Antibody recognition of a bacterial DUF433 protein

A methionine on one helix of the target, a bacterial DUF433 domain-containing protein, lay where the heavy and light chains of an antibody Fv met. The binding outcomes described here, like the structures, were computed and never measured. Residues are numbered sequentially along each chain.

Target: MTLSTTIYPYITANKTILGGVPIIEGTRISVRAIAGYYQMGMSVDEILAILSHLRPSQVLSALAYYFDHQQKIDQDLANASDAEFWKSQVLIYP

Starting antibody: VH: EVQLQQSGPELVRPGASMKISCKASGYTSALDYINWVKQSHGKNLEWIGLIFMTFGKSSYNQKFKGKATLTVDKSSSTAYMELLSLTSEDSAVYYCARADFEDDGIPDDEYWGQGTTLTVSS VL: QAVVTQESALTTSPGETVTLTCRSSTGAITDANAPNWVQEKPDHLFTGLIGGANKQLPGVPARFSGSLIGDKAALTITGAQTEDEAIYFCALDYIFFWVFGGGTKLTVL

That methionine, Met40, formed a greasy patch with the target's Tyr37, Met42 and Ile50, covered by heavy Phe52. Heavy Lys57 paired with the target's Glu46, and light Asp31 with its Arg28. Each design was made from the best so far, the incumbent, and compared with it.

With arginine in place of light Asp31 and tyrosine in place of light Phe96, the first design came out far behind in the prediction. No reliable pose emerged. The aspartate's salt bridge to target Arg28 could not have survived, and repulsion between arginines is a plausible cause, though the added hydroxyl near the target's Tyr37 and Met40 may have contributed.

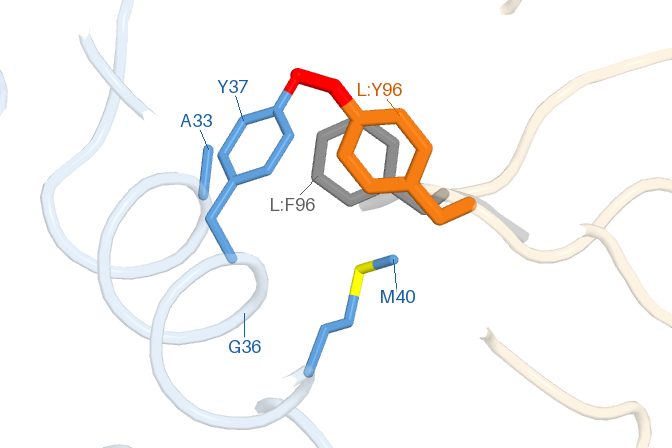
Light Phe96 (gray) changed to tyrosine (orange), with target Ala33, Gly36, Tyr37 and Met40 in blue. Each close-up shows one of several predicted models, with close polar atoms joined by dashes; the text follows the consensus of the predictions, so the two can differ.

Tryptophan in place of heavy Leu31, with glycine in place of heavy Ser58, left the prediction level. The indole rested against target Ile50 as leucine had, and position 58 still only grazed Met40. The extra bulk found no new partner.

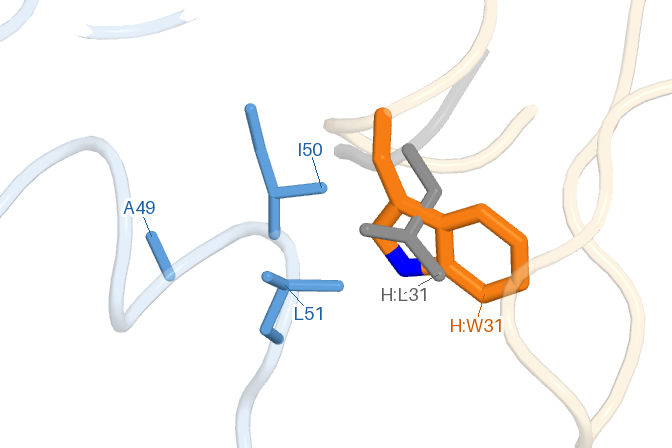
Heavy Leu31 changed to tryptophan, with target Ala49, Ile50 and Leu51.

Glycine in place of heavy Asp103 and glutamate in place of heavy Asp109 also came out level. A backbone hydrogen bond from position 103 to target His53 faded to a light touch, apparently at little cost. Neither acid at 109 engaged the target steadily.

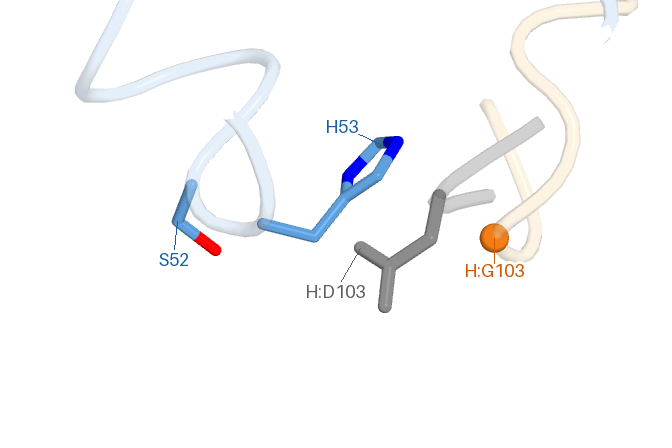
Heavy Asp103 changed to glycine, with target Ser52 and His53.

A design with proline in place of heavy Ser58 and leucine in place of light Thr26 came out behind in the prediction. Its pose was uncertain. The threonine had lain against target Trp86, while the serine hardly met the target; proline may have strained the heavy CDR2 backbone, but either change could be responsible.

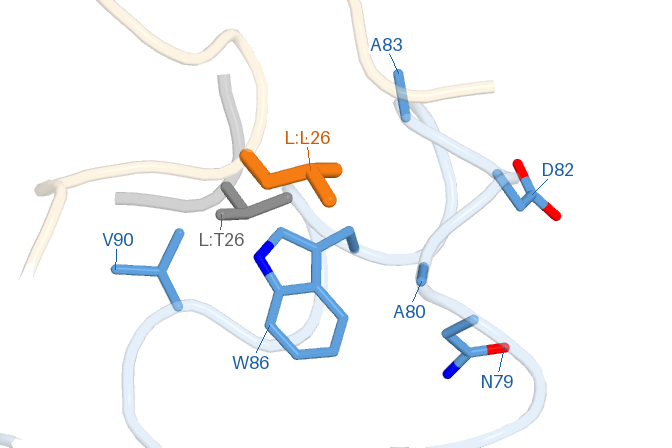
Light Thr26 changed to leucine, with target Ala80, Ala83 and Trp86.

Methionine in place of heavy Leu50, together with tyrosine in place of heavy Phe55, fell behind as well. Again the complex could not be placed with confidence. Leu50 had only brushed target Met40, whereas Phe55 had lain against the target's Glu46, Ala49 and Ile50, where a longer ring may have lacked room.

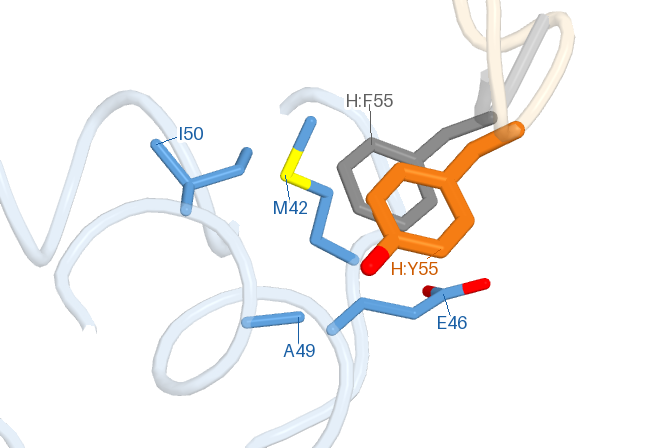
Heavy Phe55 changed to tyrosine, with target Glu46, Ala49 and Ile50.

Lysine in place of heavy Phe52, asparagine in place of heavy Ser58 and tyrosine in place of heavy Asp103 put the next design far behind. The prediction gave no dependable pose. Phe52 had covered the greasy patch around target Met40, and burying a charge there seems the likeliest of the three to have been costly.

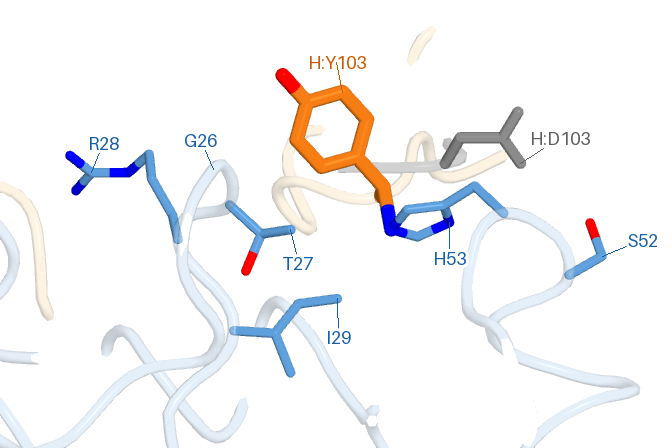
Heavy Asp103 changed to tyrosine, with target Arg28, Ile29 and His53.

With valine in place of both heavy Phe55 and light Ile95, the design came out ahead in the prediction and became the incumbent. Heavy Val55 kept the contact with target Glu46 but drew back from Ala49 and Ile50; light Val95 still met the target's Arg32 and Leu77. Smaller side chains may have eased the fit, though the contacts alone do not explain the gain.

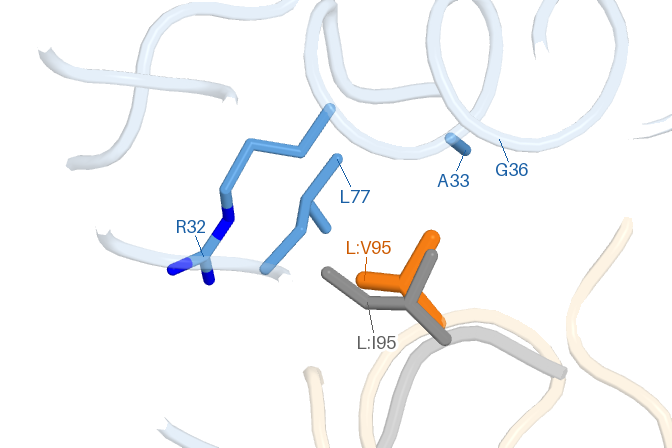
Light Ile95 changed to valine, with target Arg32, Ala33 and Leu77.

Valine in place of heavy Ser59 and glutamine in place of heavy Ile106 came out behind. The antibody shifted, and position 59 left target Met40 for Phe85, while 106 stayed marginal. New contacts formed, but light Ala2 lost its backbone hydrogen bond to target Ala80, and light Thr26 left target Trp86. The exchange was evidently a poor one.

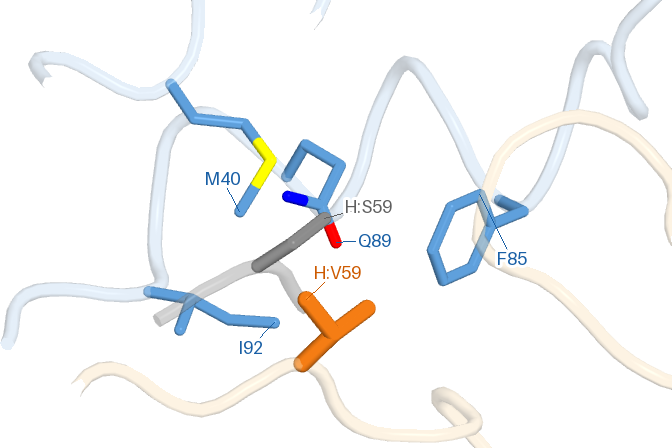
Heavy Ser59 changed to valine, with target Met40, Phe85 and Gln89.

The prediction was level for asparagine in place of heavy Leu31, isoleucine in place of heavy Phe52 and threonine in place of heavy Ser58. Ile52 lost target Met42 but still covered Tyr37, Met40 and Ile50, suggesting that this patch needed a hydrophobic partner more than an aromatic one. Asn31 and Thr58 merely skimmed the surface.

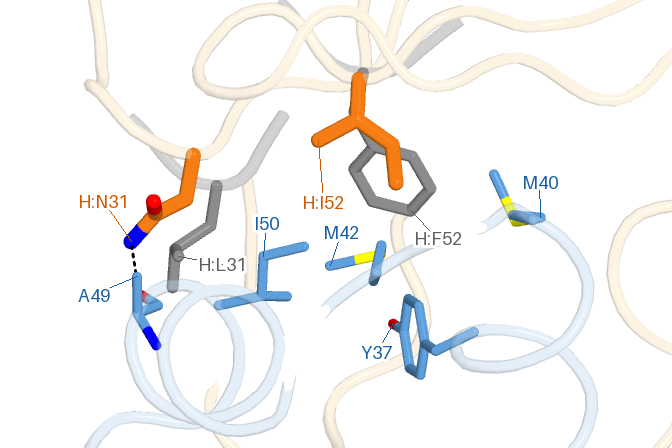
Heavy Phe52 changed to isoleucine and heavy Leu31 to asparagine, with target Tyr37, Met40, Met42 and Ile50.

Leucine in place of light Asp31, with methionine in place of light Phe97, came out behind the incumbent. Leucine kept the contact with target Leu18, but could reproduce neither the hydrogen bond to its backbone nor the salt bridge to Arg28. Met97 scarcely reached target Ser81, and light Ala2 again lost its backbone bond, so both ends of the light chain's footprint had loosened.

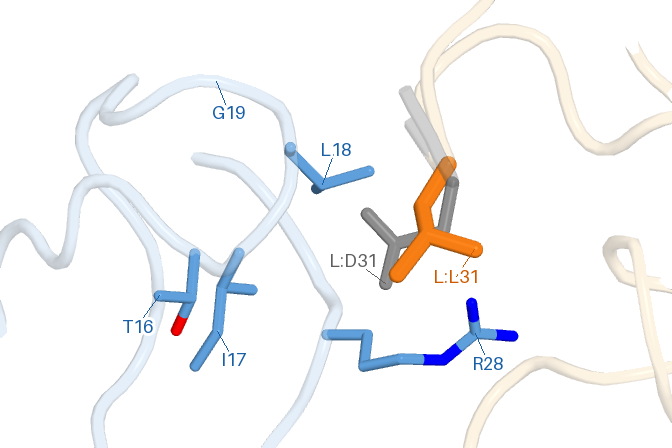
Light Asp31 changed to leucine, with target Leu18, Gly19 and Arg28.

Glutamine in place of heavy Ser59 and lysine in place of light Val95 likewise trailed in the prediction. Gln59 stayed against target Met40, but Lys95 kept only Leu77 and lost the target's Arg32, perhaps through charge repulsion. The pose moved, breaking the salt bridge between light Asp31 and target Arg28.

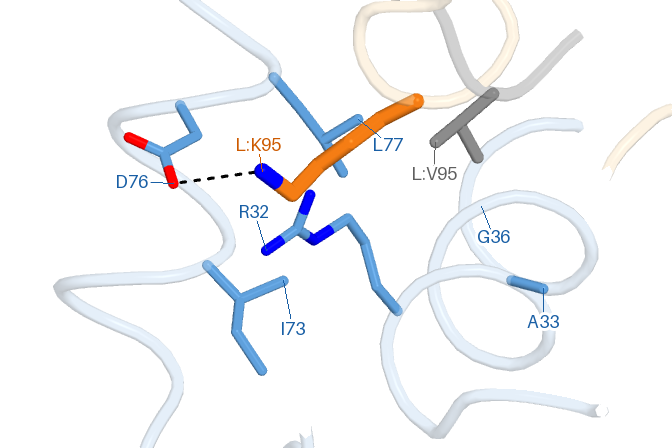
Light Val95 changed to lysine, with target Arg32, Asp76 and Leu77.

Serine in place of heavy Asp104 and glycine in place of light Ala32 came out level. The incumbent's salt bridge from Asp104 to target Arg28 vanished, the pose shifted, and light residues 31 and 32 eased away from target Leu18. The contacts do not explain why these losses cost so little.

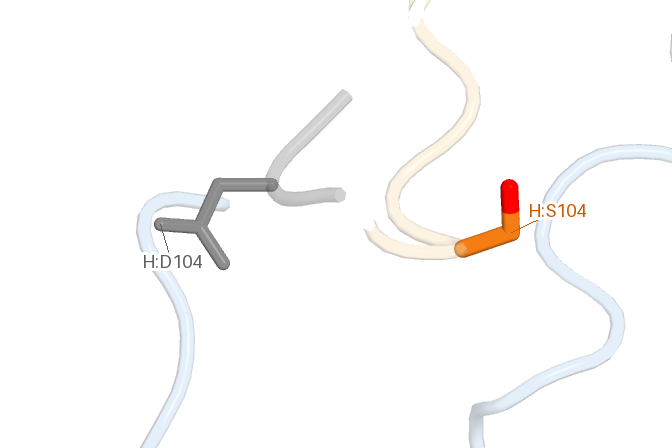
Heavy Asp104 changed to serine, with the old binder laid onto the new pose and no target residue near enough to draw.

Phenylalanine in place of heavy Leu31, again with serine in place of heavy Asp104, made no appreciable difference to the prediction. The ring took over the contact with target Ile50. The heavy chain's bridge to target Arg28 had now twice been lost without penalty and appeared dispensable.

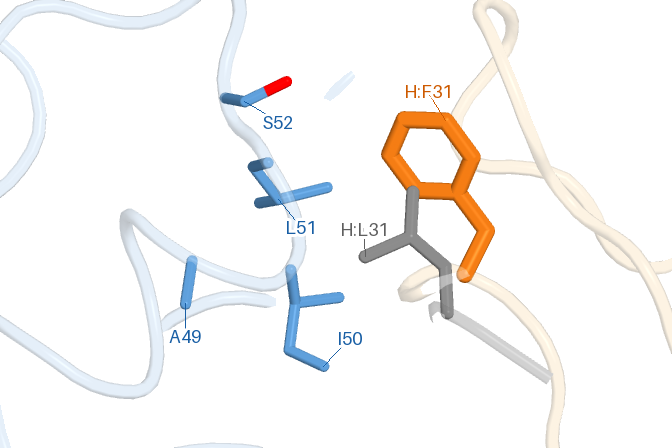
Heavy Leu31 changed to phenylalanine, with target Ala49, Ile50 and Leu51.

A design with isoleucine in place of heavy Ser58 and leucine in place of light Phe97 came out behind. Position 58 remained peripheral, but Leu97 moved from target Ser81 to Phe85, and light Ala2 and Ala32 lost their holds on the target's Ala80 and Leu18. As with methionine, removing the ring at 97 may have unsettled the light chain.

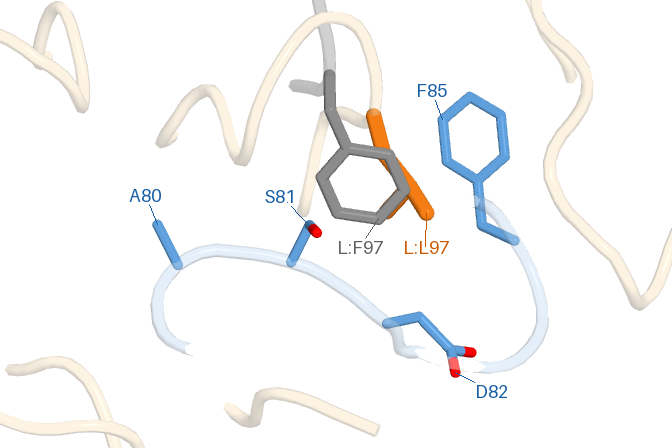
Light Phe97 changed to leucine, with target Ala80, Ser81 and Phe85.

Serine in place of light Ala32 and arginine in place of light Phe96 came out ahead in the prediction, and both were carried forward. Ser32 retained target Leu18 and added a hydrogen bond to Arg32. Arg96 still lay along the target's Gly36 and Met40 while bonding to Gln39, and heavy Phe101 gained contact with Tyr37, which Phe96 had vacated, and with Leu51. The gain plausibly came from adding polar bonds while keeping the greasy surface covered.

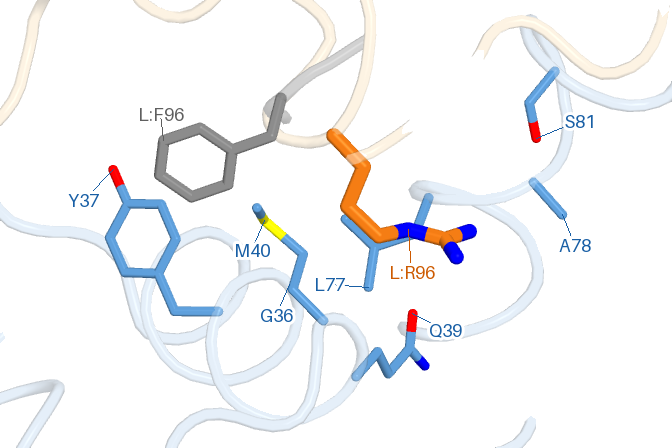
Light Phe96 changed to arginine, with target Gly36, Gln39, Met40 and Leu77.

Leucine in place of heavy Val55, serine in place of heavy Asp103 and methionine in place of heavy Ile106 came out behind the new incumbent. Leu55 reached the same target residues that valine now did: Met42, Glu46 and Ile50. Ser103 lost touch with the target, and Met106 settled against its Leu18, whose backbone bond to light Asp31 disappeared. That loss may have mattered, but no single cause stood out.

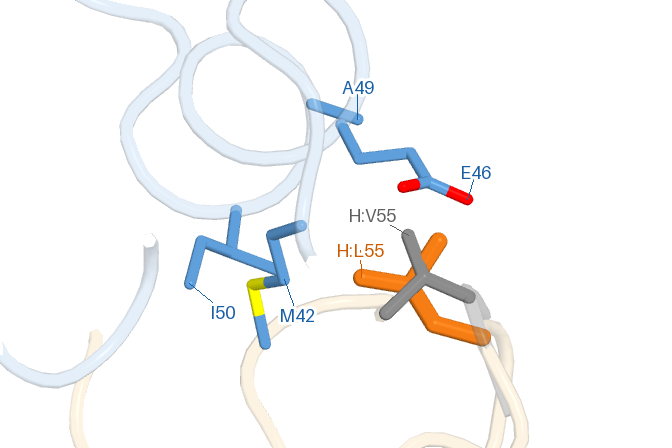
Heavy Val55 changed to leucine, with target Met42, Glu46 and Ile50.

With lysine in place of heavy Thr54, glycine in place of heavy Asp103 and tyrosine in place of light Phe97, the design came out ahead and became the incumbent. Lys54 bonded to the backbone of target Ala49, where threonine had made no lasting contact. Tyr97 gave up target Ser81 but stayed against Ala80 and bonded to its backbone. Gly103 only grazed target His53 and had earlier been part of a level design, so the new hydrogen bonds are the likelier explanation.

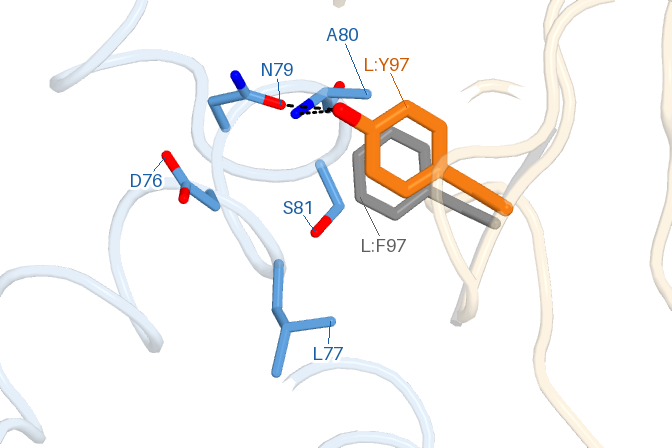
Light Phe97 changed to tyrosine, with target Leu77, Ala80 and Ser81.

This design was the best overall, far ahead of the start in the prediction and with a confidently modelled interface. It carried heavy Lys54, Val55 and Gly103, and light Ser32, Val95, Arg96 and Tyr97.

Final antibody: VH: EVQLQQSGPELVRPGASMKISCKASGYTSALDYINWVKQSHGKNLEWIGLIFMKVGKSSYNQKFKGKATLTVDKSSSTAYMELLSLTSEDSAVYYCARADFEGDGIPDDEYWGQGTTLTVSS VL: QAVVTQESALTTSPGETVTLTCRSSTGAITDSNAPNWVQEKPDHLFTGLIGGANKQLPGVPARFSGSLIGDKAALTITGAQTEDEAIYFCALDYVRYWVFGGGTKLTVL

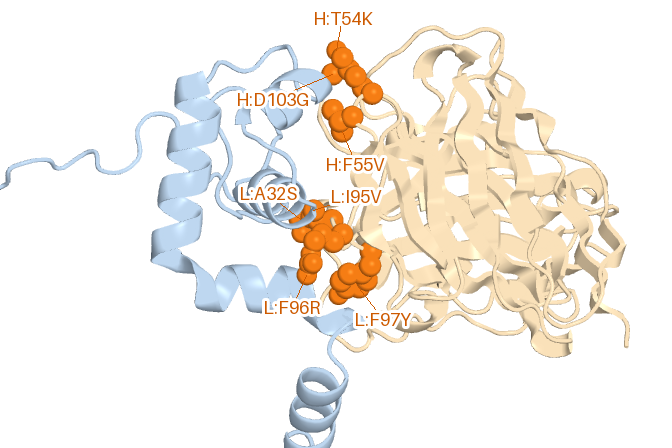
The final complex, with the target pale blue, the antibody pale orange and side chains differing from the start as orange spheres.

The predictions favored a hydrophobic center ringed by polar bonds, although no change was tested alone. The target's Tyr37, Met40 and Ile50 suited a nonpolar residue at heavy 52, supported by heavy Phe101, with compact valines at heavy 55 and light 95. Around them, the favored design set an acid at light 31 against target Arg28 and a base at heavy 57 against target Glu46. Heavy Lys54 and light Ser32, Arg96 and Tyr97 supplied hydrogen bonds to the target's Ala49, Arg32, Gln39 and Ala80, respectively. Heavy 31 and 104 tolerated substitution. On the same evidence, the things to avoid were lysine at heavy 52 or light 95, loss of the acid at light 31, loss of the ring at light 97, and a larger residue at heavy 55 or 59.